# Antibody substitutions against a Helicobacter FeoA-like protein

Target, the ferrous iron transporter FeoA-like domain-containing protein from Helicobacter: MTLYEGIEGQTYKIIQIKTPDETLAHRLLSLGLTKDSQIFLERFSSNKATLAIQINHSKLALRDSEAQIIIVEPL

Starting Fv, numbered sequentially along each chain: VH: QVQLQQSGAEVKKPGESLKISCEASGYNFTTDLIGWVRQMPGKGLEWMGIISIPLGTTRYSPPFQGQVTITADRSITTAYLEWSSLKASDTAMYYCAREDLRRPYGGFDPWGQGTLVTVSS VL: DIQMTQSPDSLAVSLGERATINCESSQTLYDSPIWRNDLAWYQQKPGQPPKLLISWVSNRASGVPDRFSGSGSGTSFTLTISSLQAEDVAVYYCQQDYRFRITFGQGTRLEIK

All structures and outcomes here came from computational prediction, and none was measured in a lab.

## 1. VL P33T + F100L

VL P33T + F100L ranked higher than the start and became the parent sequence. In CDR-L3, VL Leu100 covered the target's Lys18–Pro20 loop as phenylalanine had, so an aromatic ring seemed unnecessary. In CDR-L1, VL Thr33 lacked the proline's backbone hydrogen bond to target Lys35, while VH Arg59 gained a bond to the target Pro20 backbone. Neither substitution could be credited alone.

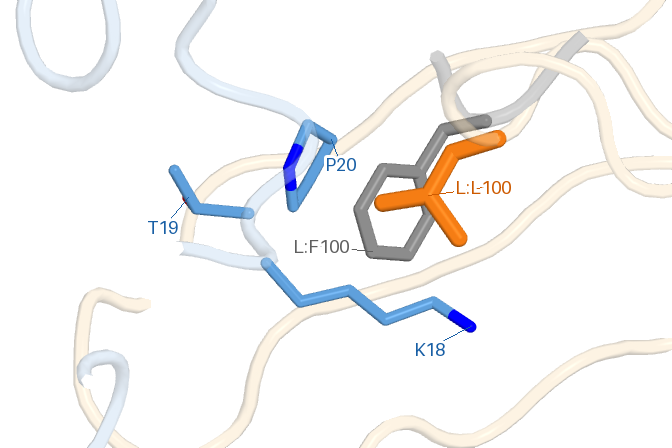
VL F100L beside target Lys18, Thr19 and Pro20, with the old side chain gray, the new one orange and target residues blue. Dashes in these pictures mark polar contacts in a single prediction; the text counts only contacts that most of the models share.

## 2. VH T57I + T58L

The predicted effect of VH T57I + T58L was negative. In CDR-H2, VH Ile57 still lay against target Asp21, and VH Leu58 lost a faint contact with target Pro20. A purely hydrophobic side chain may have been a poor neighbor for that carboxylate.

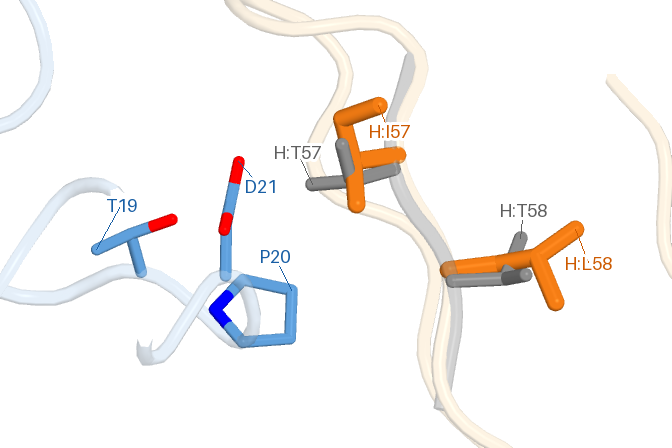
VH T57I + T58L near target Thr19, Pro20 and Asp21.

## 3. VH I50M + L101R + VL D97G

VH I50M + L101R + VL D97G ranked far lower, and the model could not place it reliably. In the parent sequence, VH Ile50 touched target Pro20, VH Leu101 nestled against target Lys18, Ile69 and Ile71, and VL Asp97 formed a salt bridge with that lysine. Adding positive charge near it while removing an acid was plausibly unfavorable.

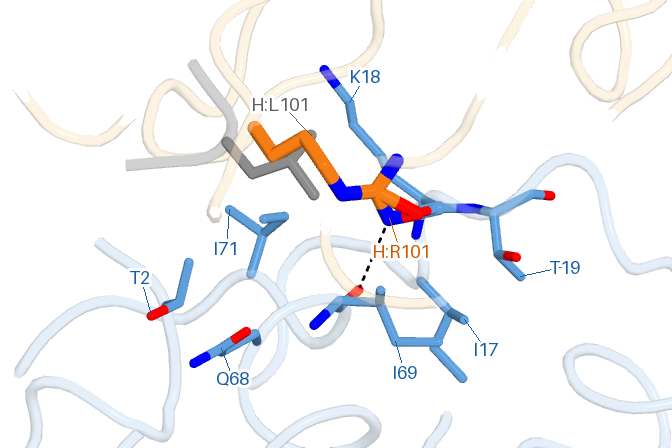
VH L101R among target Lys18, Ile69 and Ile71.

## 4. VH T57S + VL R101P

By the model, VH T57S + VL R101P was much less likely to bind, and its position was uncertain. VH Thr57 had contacted target Asp21, and VL Arg101 had paired with target Glu22. Proline cannot form that salt bridge and may also have distorted CDR-L3.

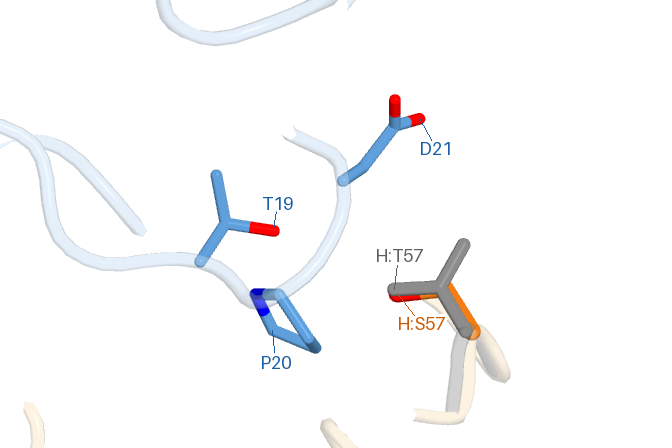
VH T57S, overlaid on the parent sequence's pose, near target Thr19, Pro20 and Asp21.

## 5. VH L33N + R59Y + VL R36M

VH L33N + R59Y + VL R36M ranked lower, with no dependable binding mode. VH Leu33 had rested on target Lys18, and VH Arg59 had engaged target Pro20 and formed a salt bridge with Glu22. Replacing them perhaps outweighed any relief from removing VL Arg36, a positive charge near target Lys35.

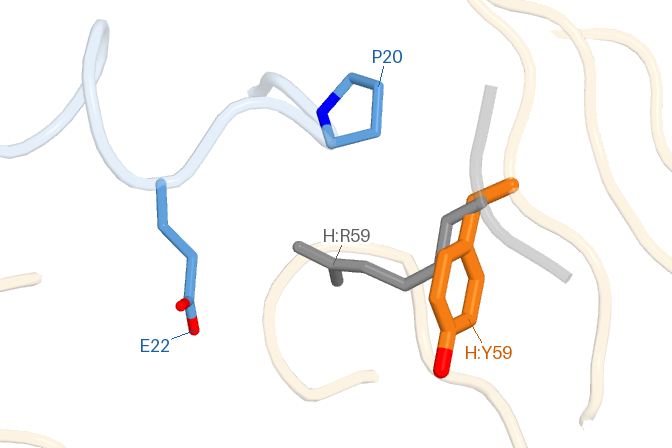
VH R59Y beside target Pro20 and Glu22.

## 6. VH L55Q + VL W35R + R36G

VH L55Q + VL W35R + R36G had a positive predicted effect and became the parent sequence. VH Gln55 gave up the leucine's contact with target Leu24, kept Ser65 and Ile69, and hydrogen-bonded to Thr19. VL Arg35 retained the tryptophan's packing on target Lys35 and Asp36, adding a salt bridge to the latter. VL Gly36 removed the like charge near target Lys35. Better polar matching was a plausible shared explanation.

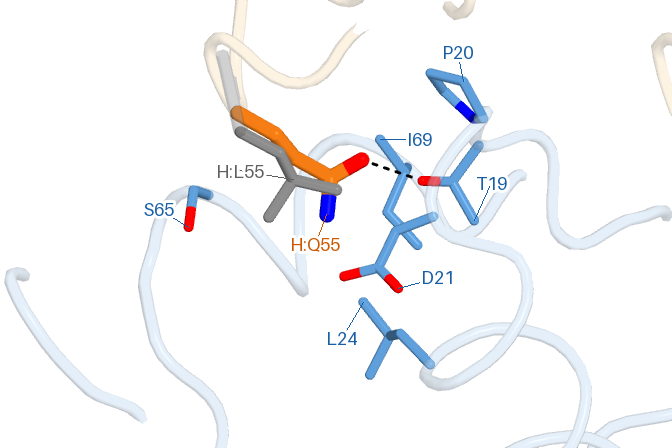
VH L55Q near target Thr19, Leu24, Ser65 and Ile69.

## 7. VH T31N + VL L100M

The model rated VH T31N + VL L100M more likely to bind, so both substitutions were carried forward. VL Met100 covered target Lys18–Pro20 as leucine had. VH Asn31 only grazed target Thr2, Glu5 and Gln68, whereas threonine had packed against Thr2. These contacts did not explain the gain.

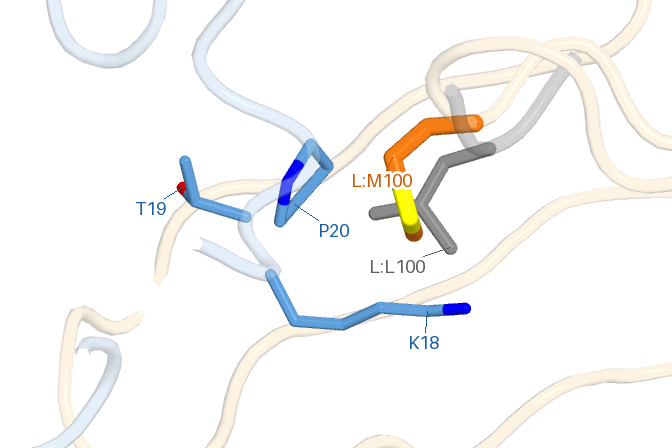
VL L100M beside target Lys18, Thr19 and Pro20.

## 8. VH L33K

VH L33K ranked far lower and could not be docked with confidence. The CDR-H1 leucine had offered target Lys18 a compact, nonpolar surface. A longer, positively charged side chain probably fitted badly beside another lysine.

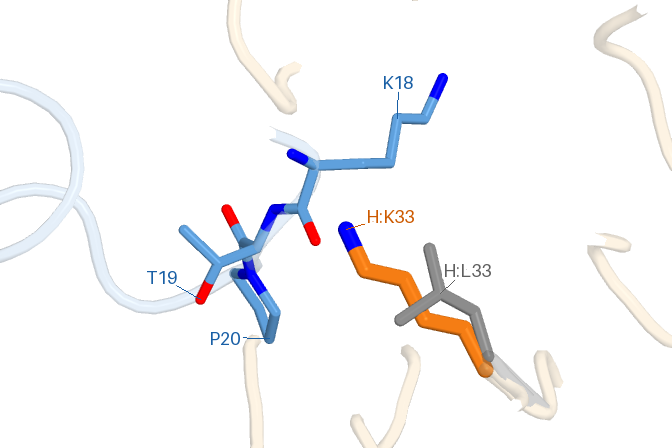
VH L33K, overlaid on the parent sequence's pose, near target Lys18, Thr19 and Pro20.

## 9. VH E99N + Y105H + VL R99L

For VH E99N + Y105H + VL R99L, the predicted effect was negative. In CDR-H3, VH Asn99 replaced a salt bridge to target Lys18 with a hydrogen bond, and the nearby VH backbone also bonded to that lysine. VH His105 lost the tyrosine's packing on target Ile15 and Lys35, along with its hydrogen bond to Lys35, a plausible cost. VL Leu99 only brushed target Glu22 and His26, where arginine had made no stable contact.

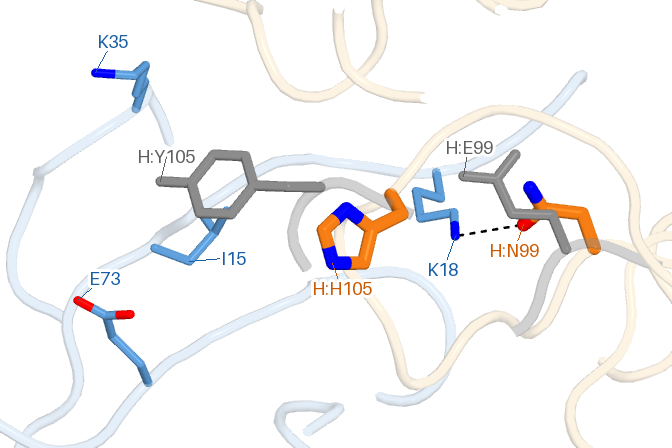
VH Y105H + E99N near target Ile15, Lys18 and Lys35.

## 10. VH L33Y

VH L33Y left the binder much less likely to bind, by the model. The tyrosine spread across target Lys18–Pro20 and hydrogen-bonded to the loop's backbone. However, VH Ile50 lost target Pro20, and VH Pro104 and Tyr105 lost their packing on target Ile15. The larger ring apparently made its contacts at its neighbors' expense.

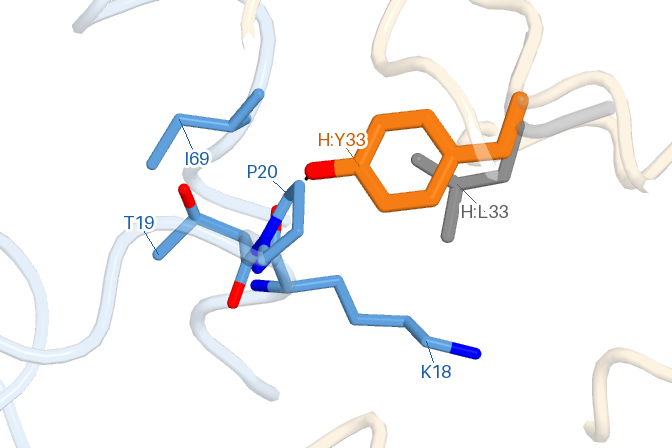
VH L33Y beside target Lys18, Thr19 and Pro20.

## 11. VH P54Y + Y105S

VH P54Y + Y105S ranked far below the parent sequence. VH Tyr54 only skimmed target Gln68, on which proline had packed, and VH Ser105 no longer reached target Ile15 or Lys35. New contacts, including VH Asn31 with target Gln68, seemingly did not compensate.

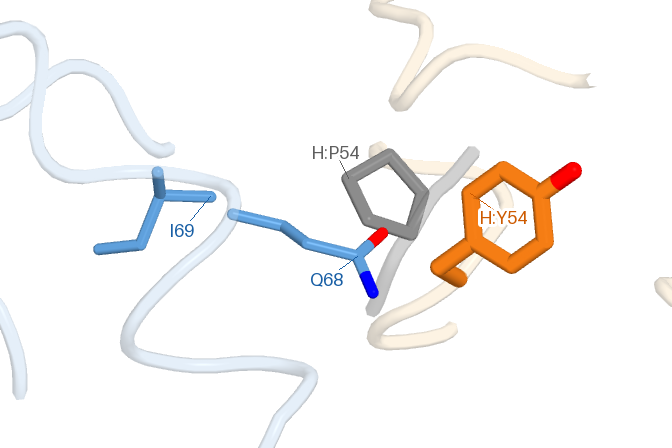
VH P54Y near target Gln68 and Ile69.

## 12. VH E99N

On its own, VH E99N ranked higher and became the parent sequence. Target Lys18 lost its salt bridges to VH Glu99, VL Asp38 and VL Asp97, but hydrogen-bonded to VH Asn99 and the backbone of VH Asp100 and Arg103. The VH Tyr105 backbone also bonded to target Gln16. The neutral amide may have let CDR-H3 settle more closely around the lysine. This pointed to VH Y105H, VL R99L or both as the liability in mutant 9.

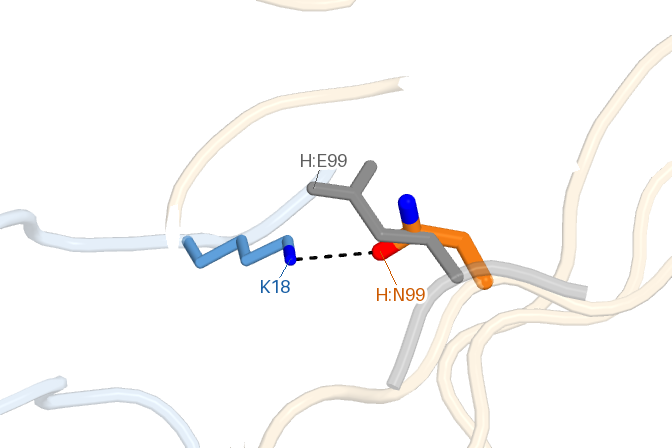
VH E99N beside target Lys18.

## 13. VH S52A + L101F

The predicted effect of VH S52A + L101F was strongly negative. VH Ala52 still touched target Pro20, and VH Phe101 kept the leucine's contacts with target Lys18 and Ile69. Nearby, VH Pro54 lost target Gln68, and VH Gln55 switched its hydrogen bond from target Thr19 to Gln68. The added bulk or the missing hydroxyl may have shifted CDR-H2.

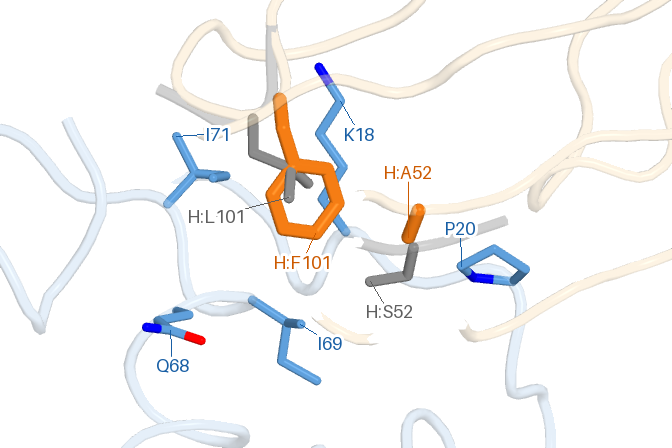
VH L101F + S52A near target Lys18, Pro20 and Ile69.

## 14. VH Y105R

VH Y105R alone ranked far lower. The tyrosine had packed on target Ile15, hydrogen-bonded to Lys35 and used its backbone to engage Gln16 and Lys18. Arginine kept only a marginal contact with target Lys18, and VH Leu33 lost that lysine too. The site seemed to need tyrosine's ring and hydroxyl, and the nearby lysines may also have disfavored a positive charge.

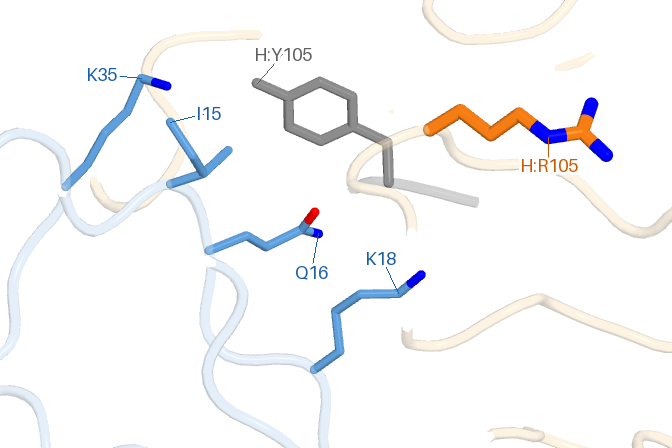
VH Y105R among target Ile15, Gln16, Lys18 and Lys35.

## 15. VH Q55L + VL I34L

By the model, VH Q55L + VL I34L was less likely to bind. VH Leu55 regained packing on target Leu24 and Ser65 but could not hydrogen-bond to Thr19. VL Leu34 touched target Gln16 as before, while VL Arg35 now sat close to the like charge of target Lys35. Together with mutant 6, this suggested a preference for glutamine at VH 55, though neither mutant isolated it.

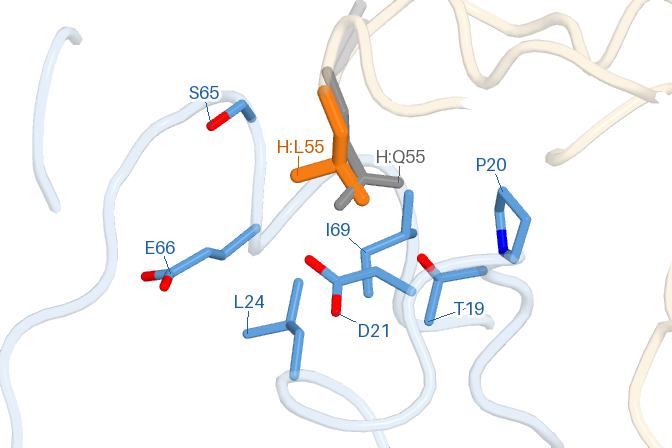
VH Q55L near target Thr19, Leu24, Ser65 and Ile69.

## 16. VH N31K + Y105N

VH N31K + Y105N ranked much lower. VH Lys31 remained peripheral, just reaching target Gln68. VH Asn105 hydrogen-bonded to target Gln16 but lacked the tyrosine's contacts with Ile15, Lys18 and Lys35. A small amide probably could not span that surface.

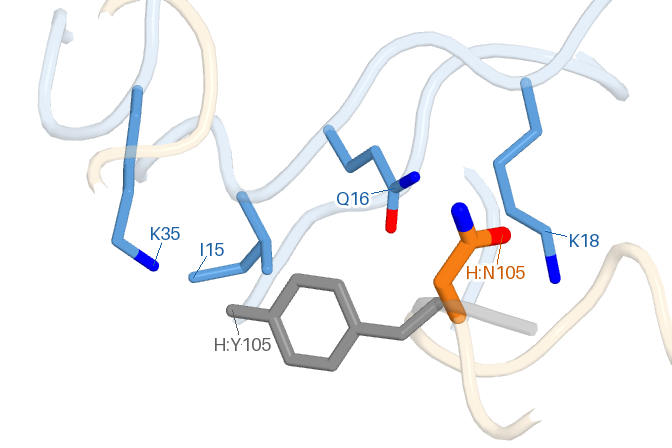
VH Y105N among target Ile15, Gln16, Lys18 and Lys35.

## What the predictions favored

Mutant 12 was the best overall, ranking far above the start with a confidently predicted interface. It carried VH T31N + L55Q + E99N and VL P33T + W35R + R36G + F100M.

Final sequence: VH: QVQLQQSGAEVKKPGESLKISCEASGYNFTNDLIGWVRQMPGKGLEWMGIISIPQGTTRYSPPFQGQVTITADRSITTAYLEWSSLKASDTAMYYCARNDLRRPYGGFDPWGQGTLVTVSS VL: DIQMTQSPDSLAVSLGERATINCESSQTLYDSTIRGNDLAWYQQKPGQPPKLLISWVSNRASGVPDRFSGSGSGTSFTLTISSLQAEDVAVYYCQQDYRMRITFGQGTRLEIK

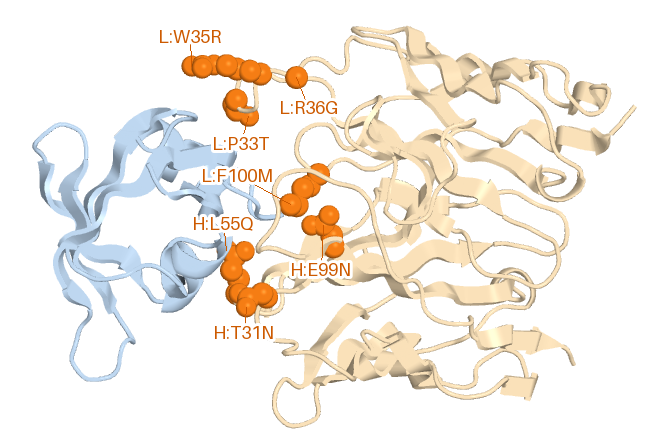
The final complex, with the target pale blue, the binder pale orange and side chains that differ from the start as orange spheres.

The predictions favored a close fit around the target's Lys18–Pro20 loop. Target Lys18 was best served by neutral hydrogen-bonding partners, VH Asn99 and the CDR-H3 backbone, with aliphatic packing from VH Leu33, VH Leu101 and VL Met100. VH Ile50 and Ser52 covered target Pro20, and VH Gln55 supplied an amide for target Thr19.

Beyond that loop, the favored design kept VH Tyr105 spanning target Ile15 and Lys35. It also paired arginines with acids: VH Arg59 with target Glu22 and VL Arg35 with target Asp36, although neither pairing was tested alone.

The clearest substitutions to avoid, by the model, were lysine or tyrosine at VH 33 and arginine at VH 105. Every mutant replacing VH Leu33, Leu101 or Tyr105 ranked lower, and extra contacts were no guarantee of a better prediction when neighboring ones were lost.